Target, the ribosomal silencing factor RsfS from Bacillota: MSSYDEAILAAKALSSKKGLDIQIIKIADVSVLADYMVIATGTSSTHVKALADEVEYKLDQAGISVSHIEGYRSNSWILLDYIDVIVNVFDDEARDFYDLERLWQDGESVDLTGIVD

Starting minibinder, 74 residues: GRRPPGSPQRRRNARRRQRSLRRLVPVLRRAARAARTEEDRRLALELASEVRHGKLNLQEIILAEGFAKRVLAQ

The predicted pose of the binder on its target:
């Protein structure tokens, strides 16, 4: 499974649990860290955790194990590290504060029309 | 535990991550040289040291790379 396919699968998992403002940014050409950044918003600390859990569950079912997870206890920014794909789930306040979309505005947004909705 | 015996893929992924983190140090040092303010120069050098010494988690490293890229784009 390509890193693109992993990012899409993560986005679908987020959408299936009603994650908000789901974005994939291709960063392979502008970062030393990963190929894709996946970003979503949860409406509460419980929702943020549920979104992260669903991503891990769906990717595990596809045979893709998370390398590690950061921020799980805070529920304001949970990061799931899939090496070539980094999945970030924020609450609303943290999404606005850290503003990863601005930090990575030189990346290429992936069109999710017809993929998550 | 949560740490089964390492597969070749898991070991390869760990080495790739380690190499990627090491590559951020020179990027941060370039940002320090390009910085327009003393505050940005000092922050870039501090972040480079922290990355080099394994002091940052991935969330912090993401923010550090974003910072460096913004300084270099000035």
């Amino acid at each position: 499974m390509s890193s693109y396919d992993e990012a899409i699968l993560a986005a679908k998992a987020l959408s299936s649990k009603k994650g908000l403002d789901i974005q994939i940014i291709k960063i392979a050409d502008v970062s030393v860290l990963a190929d894709y950044m996946v970003i979503a918003t949860g409406t509460s600390s419980t929702h943020v955790k549920a979104l992260a859990d669903e991503v891990e569950y769906k990717l595990d079912q596809a045979g893709i194990s998370v390398s590690h997870i950061e921020g799980y206890r805070s529920n304001s920014w949970i990061l799931l590290d899939y090496i070539d794909v980094i999945v970030n789930v924020f609450d609303d306040e943290a999404r606005d504060f850290y503003d990863l979309e601005r930090l990575w505005q030189d990346g290429e947004s992936v069109d999710l029309t017809g993929i998550v909705d | 535990g949560r740490r089964p015996p390492g597969s070749p893929q898991r070991r390869r992924n760990a080495r790739r991550r380690q190499r990627s983190l090491r590559r951020l140090v020179p990027v941060l040092r370039r940002a320090a040289r390009a910085a327009r303010t003393e505050e940005d120069r000092r922050l870039a050098l501090e972040l480079a040291s922290e990355v080099r010494h394994g002091k940052l988690n991935l969330q912090e490293i993401i923010l550090a790379e974003g910072f460096a890229k913004r300084v270099l784009a000035q």

The site on the target comprised a strand surface bearing W77, L79, D81 and I86, bordered by the V30–L33 loop, loop residues E70, I83, D84 and W104, and helical Y98 and L103. The binder met it with helices 1 and 3. All structures were computed and all binding outcomes inferred from them, with nothing measured.

Each design was built on the best so far, called the baseline, and compared with it. Residues below belong to the binder unless assigned to the target.

The first design modeled R17→M in helix 1 with G66→E in helix 3, and appeared to impair binding. R17 had formed a salt bridge with target D81 and hydrogen bonds to the backbones of target L33 and I83, none of which methionine could supply. E66 gained packing on target L103, but the lost polar network probably mattered more. The baseline stood.

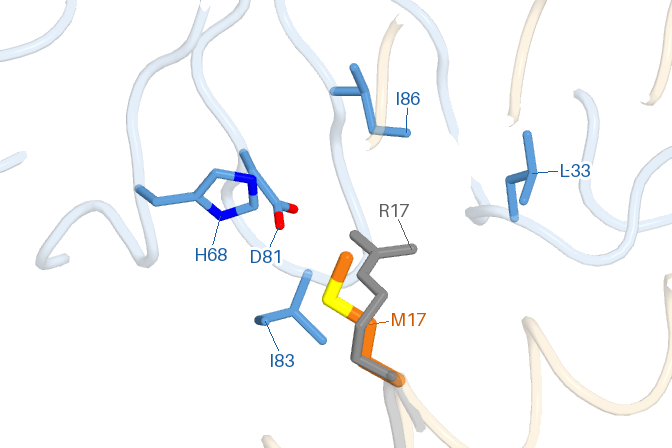
R17→M near target L33, D81 and I83, with the old side chain gray, the new one orange and target residues blue. Here and below, any dashes link polar atoms that lie close in one sampled model; only those that persist from model to model count as bonds in the text.

With R23→V in helix 1 and L63→E in helix 3, the binder was predicted to hold the target about as firmly. Valine still touched target V32, while glutamate kept leucine's contact with target Y98 but not W77. New packing of I62 against target W77 may have compensated. Neither substitution was kept.

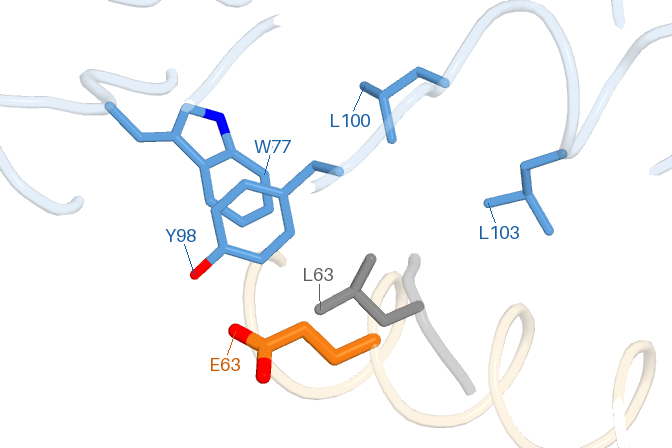
L63→E beside target W77 and Y98.

For S20→N in helix 1, the computed effect was inconsequential. Serine had hydrogen-bonded to the backbone of target V32 and rested against target L33, whereas asparagine only grazed both. Those contacts therefore seemed dispensable, and the baseline was unchanged.

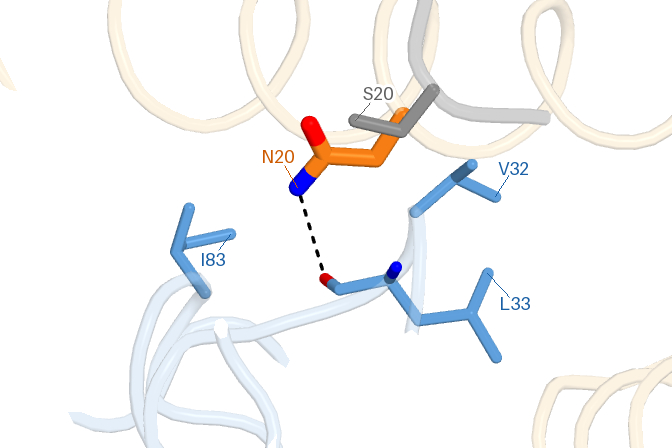
S20→N near target V32, L33 and I83.

Next came L58→E with E65→Y, both in helix 3, and the prediction was reduced binding. L58 had nestled among target H68, L79, D81 and I86; glutamate retained only the target L79 packing and brought a like charge close to target D81. Tyrosine gave up the hydrogen bonds from E65 to target S31 and V32 for one to target V30, and the binder shifted. Either substitution could have been responsible, and both were dropped.

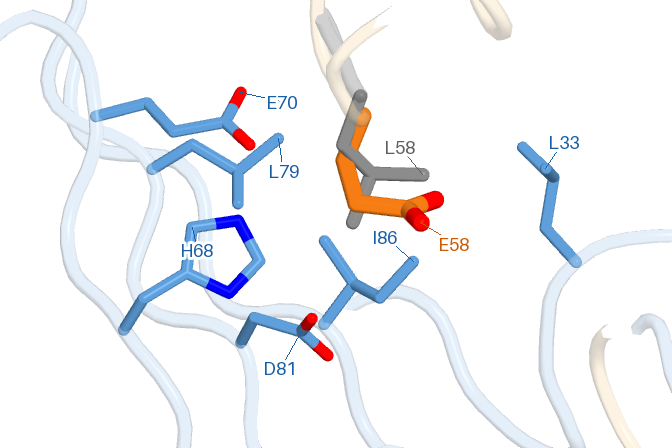
L58→E among target H68, L79, D81 and I86.

R3→V in the N-terminal loop, with R16→K in helix 1, was expected from the modeling to improve binding. R3 had made no steady contact, but valine lay against target S65 and formed a backbone-to-backbone hydrogen bond with target V66. Neighboring G1 and R2 also engaged the target. Lysine preserved the salt bridge to target D84 and added packing on target I83. The broader interface plausibly explained the gain, and the pair entered the baseline.

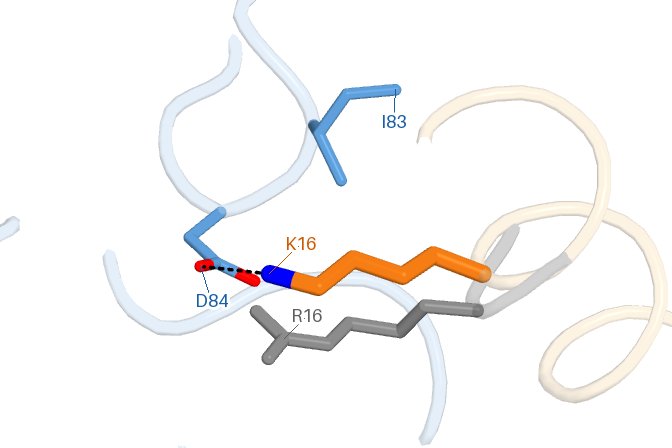
R16→K beside target I83 and D84.

The model estimated that R23→M with E65→R diminished binding. Position 23 lost its contact with target V32, and the charge reversal at 65 replaced hydrogen bonds to target S31 and V32 with one to the backbone of target V30. The binder moved, losing contacts at G1 and R2. This design was set aside.

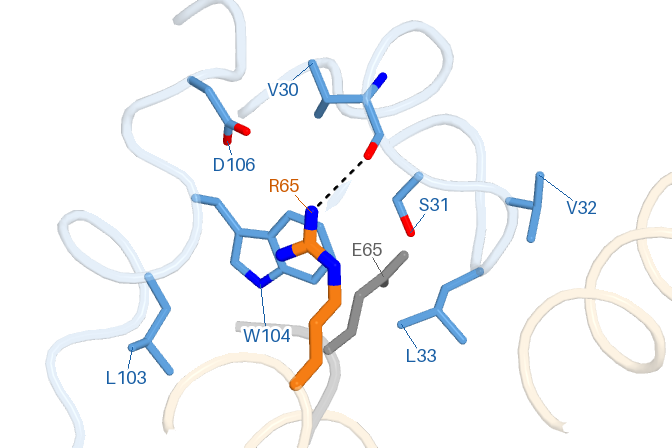
E65→R near target V30–L33 and W104.

R17→N and E65→Y were modeled together and appeared to impair binding severely. The short, neutral asparagine held neither target D81 nor the backbone of target L33. Tyrosine lay against target L103 and W104 but again lost the bond to target S31, and the binder changed position. Disturbing polar anchors on both helices at once may explain the large drop. The baseline remained.

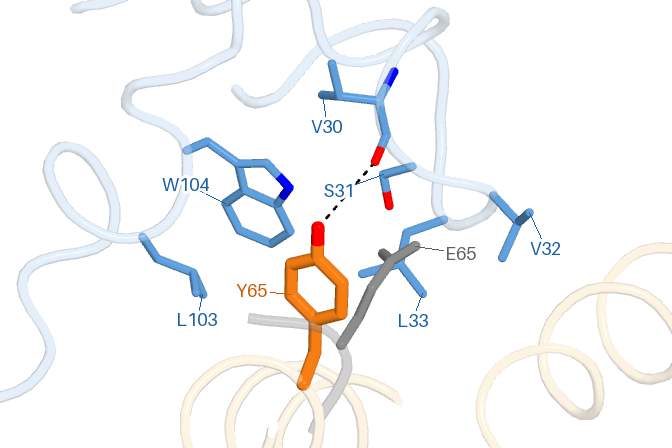
E65→Y near target V30–L33, L103 and W104.

With R2→P in the N-terminal loop and I61→V in helix 3, the binder was predicted to hold the target more firmly. R2 had formed a salt bridge with target E56 and touched target V66 and I69, while proline only brushed target D60 and S65. Valine kept isoleucine's contact with target L33. These contacts did not explain the gain, although proline may have stiffened the loop. Both substitutions were carried forward.

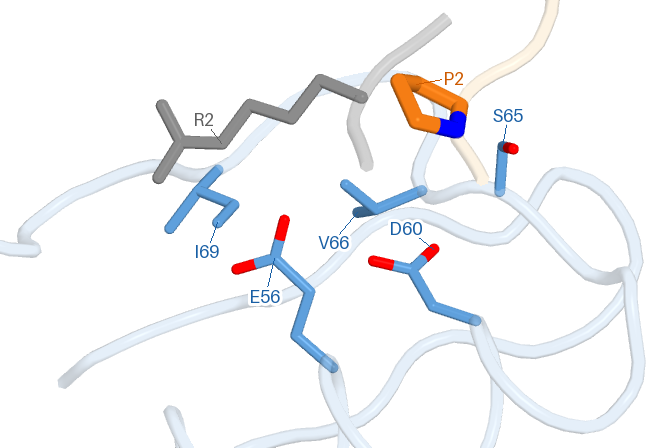
R2→P near target E56, D60, S65 and V66.

The variant carrying R17→E and, in helix 3, Q59→H was computed to be detrimental to binding. Histidine reproduced glutamine's contacts with target E70, W77 and L79. Glutamate, however, lost every contact of R17, and the binder shifted. Reversing the charge that had paired with target D81 was the likelier cause, and neither substitution was retained.

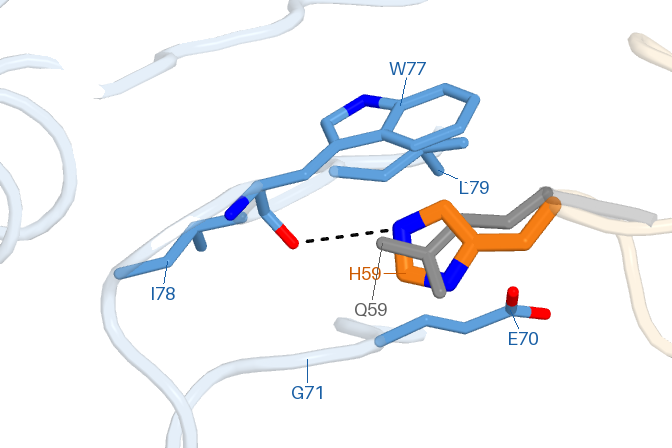
Q59→H beside target E70, W77 and L79.

R10→G in helix 1 was examined alone, and the prediction was enhanced binding. Arginine had only skimmed target S67, and glycine made no steady contact. R17 also stopped packing against target I83, so the contacts offered no clear reason for the improvement. This design became the baseline.

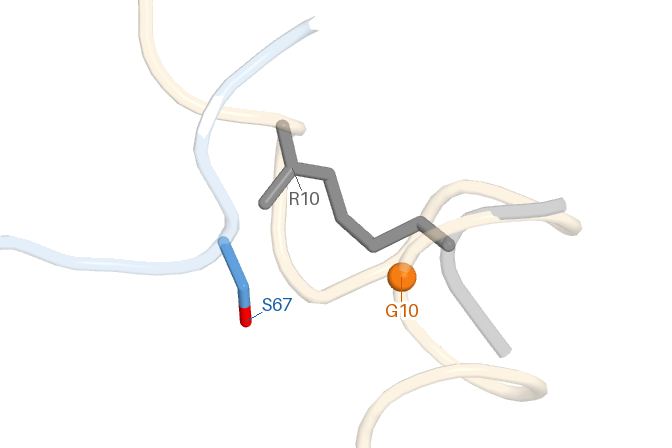
R10→G near target S67.

I62→M with L63→F, both in helix 3, was expected to weaken binding. Methionine kept contact with target I86 but exchanged target W104 for target M37 and L100. Phenylalanine added target L100 and L103 to leucine's partners, target W77 and Y98. Although they reached more residues, the new side chains may have fitted this hydrophobic surface less well. The pair was discarded.

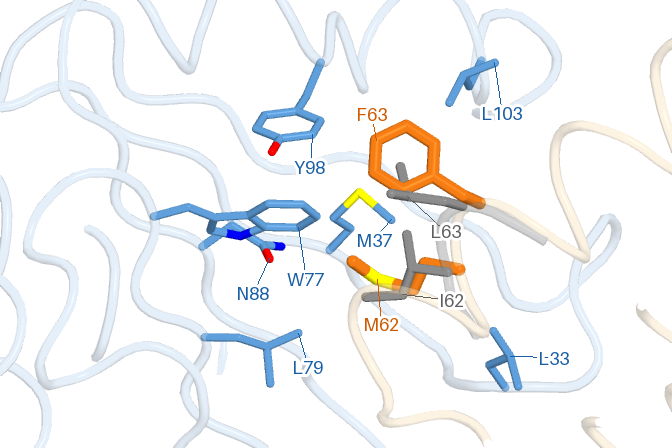
I62→M and L63→F among target M37, W77, Y98 and L103.

The model estimated that S20→R with I62→L left binding essentially unchanged. Leucine, similar in size to isoleucine, preserved the packing on target I86 and W104. Arginine kept the hydrogen bond to target V32 and added salt bridges to target D35 and D84, whose benefit may have been offset by the cost of shedding water. The baseline stood.

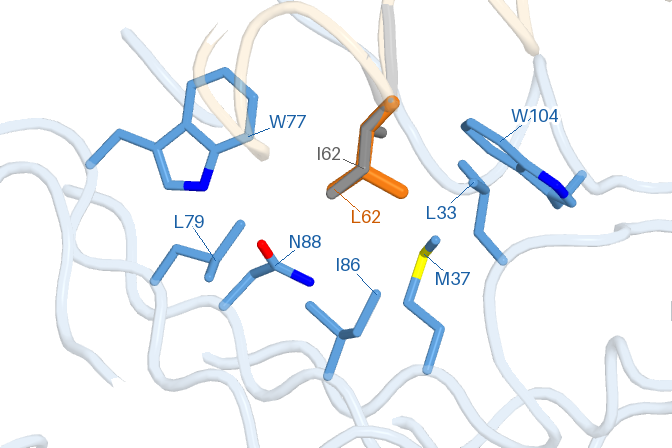
I62→L among target L79, I86 and W104.

A14→R in helix 1 was modeled with Q59→S, and appeared to leave binding unaffected. Position 14 made no steady contact before or after. Serine lost contact with target L79, but still touched target W77, kept the backbone hydrogen bond to target E70 and added another bond to that residue. Glutamine thus seemed replaceable, though neither substitution was adopted.

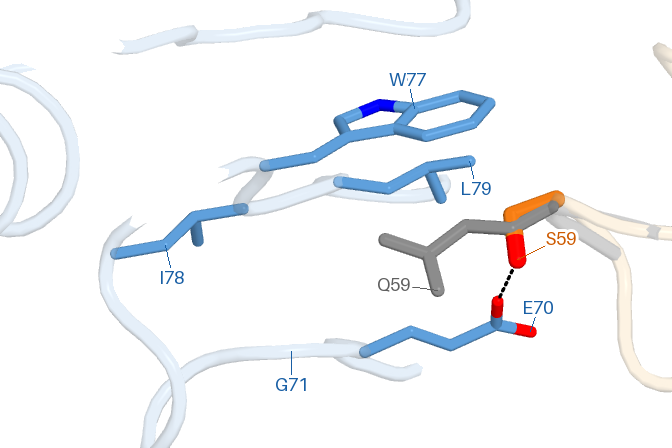
Q59→S beside target E70, W77 and L79.

With S20→N, now on the updated baseline, the binder was predicted to hold the target about as firmly as before. The hydrogen bond moved from the backbone of target V32 to that of target L33, apparently an even exchange. Serine stayed.

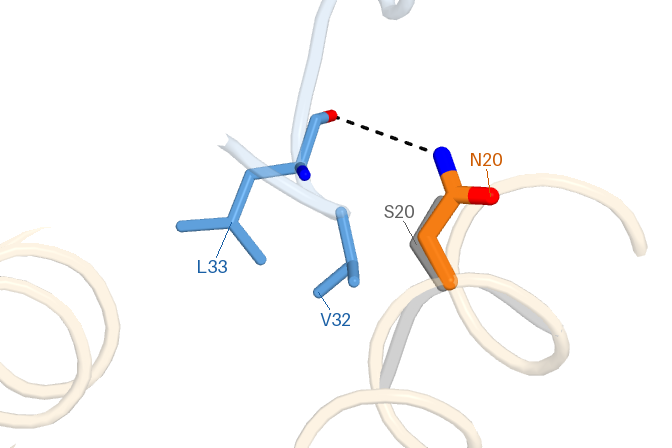
S20→N beside target V32 and L33.

For L63→G, the computed effect was detrimental. Removing the side chain abolished its packing on target W77 and Y98. Nearby, I62 lost contact with target I86, and E65 and K69 no longer rested on target W104. Since glutamate had been tolerated here in a paired design, the penalty probably reflected the missing side chain or glycine's tendency to loosen a helix. Leucine was retained.

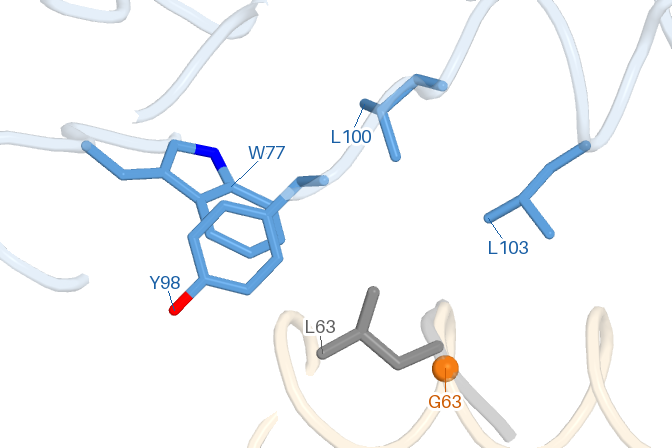
L63→G beside target W77 and Y98.

R17→S was examined with R23→V, and the prediction was reduced binding. Valine again maintained contact with target V32, but serine made none of arginine's bonds to target D81, L33 and I83. The N-terminal loop lost contacts too. The earlier tolerance of V23 pointed to position 17 as the likely cause, and the baseline was kept.

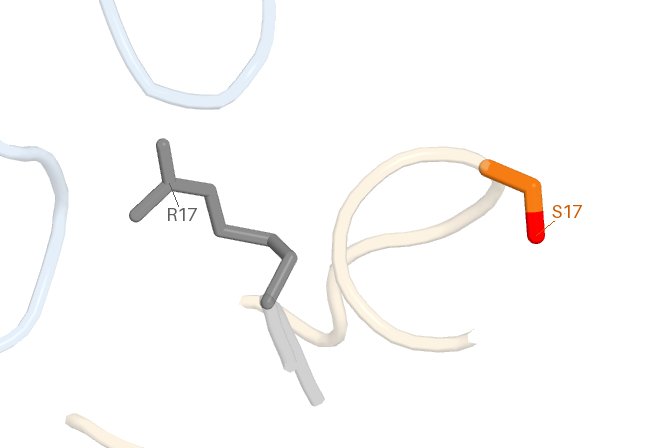
R17→S, with the old binder laid onto the new pose and no target residue close enough to draw.

The best design overall combined R2→P, R3→V, R10→G, R16→K and I61→V. It ranked far above the start, with a confidently predicted interface.

Its sequence was: GPVPPGSPQGRRNARKRQRSLRRLVPVLRRAARAARTEEDRRLALELASEVRHGKLNLQEVILAEGFAKRVLAQ

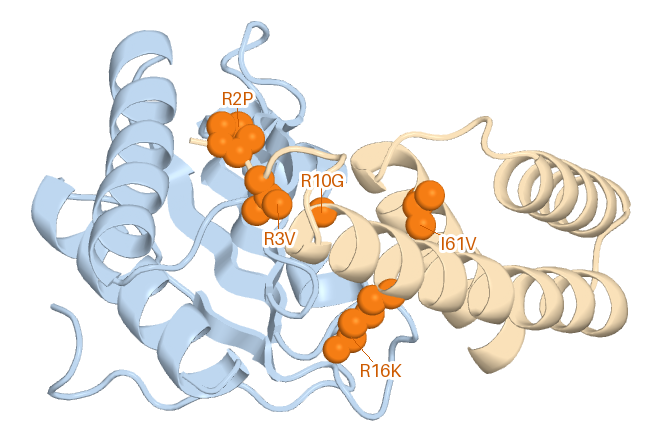
The final complex, with the target pale blue, the binder pale orange and side chains that differ from the start as orange spheres.

For this target, the predictions favored a hydrophobic center flanked by polar anchors. Helix 3 supplied the center with aliphatic side chains: L58 against target L79 and I86, V61 against target L33, I62 against target I86 and W104, and L63 against target W77 and Y98. The apparent anchors were a long, positive R17 reaching target D81 and nearby backbone, and an acidic E65 hydrogen-bonding to target S31 and V32. Every design replacing either ranked lower, although each carried a second substitution.

At the edges, the favored design placed K16 and K69 opposite target D84 and D106, laid P2 and V3 along target S65 and V66, and had glycine at position 10. Positions 14, 20, 23 and 59 accepted some variety, and extra contacts alone did not ensure better predicted binding. The predictions argued against glycine at 63 and, less directly, against a negative charge facing target D81, tyrosine or arginine at 65, and the combination of M62 and F63.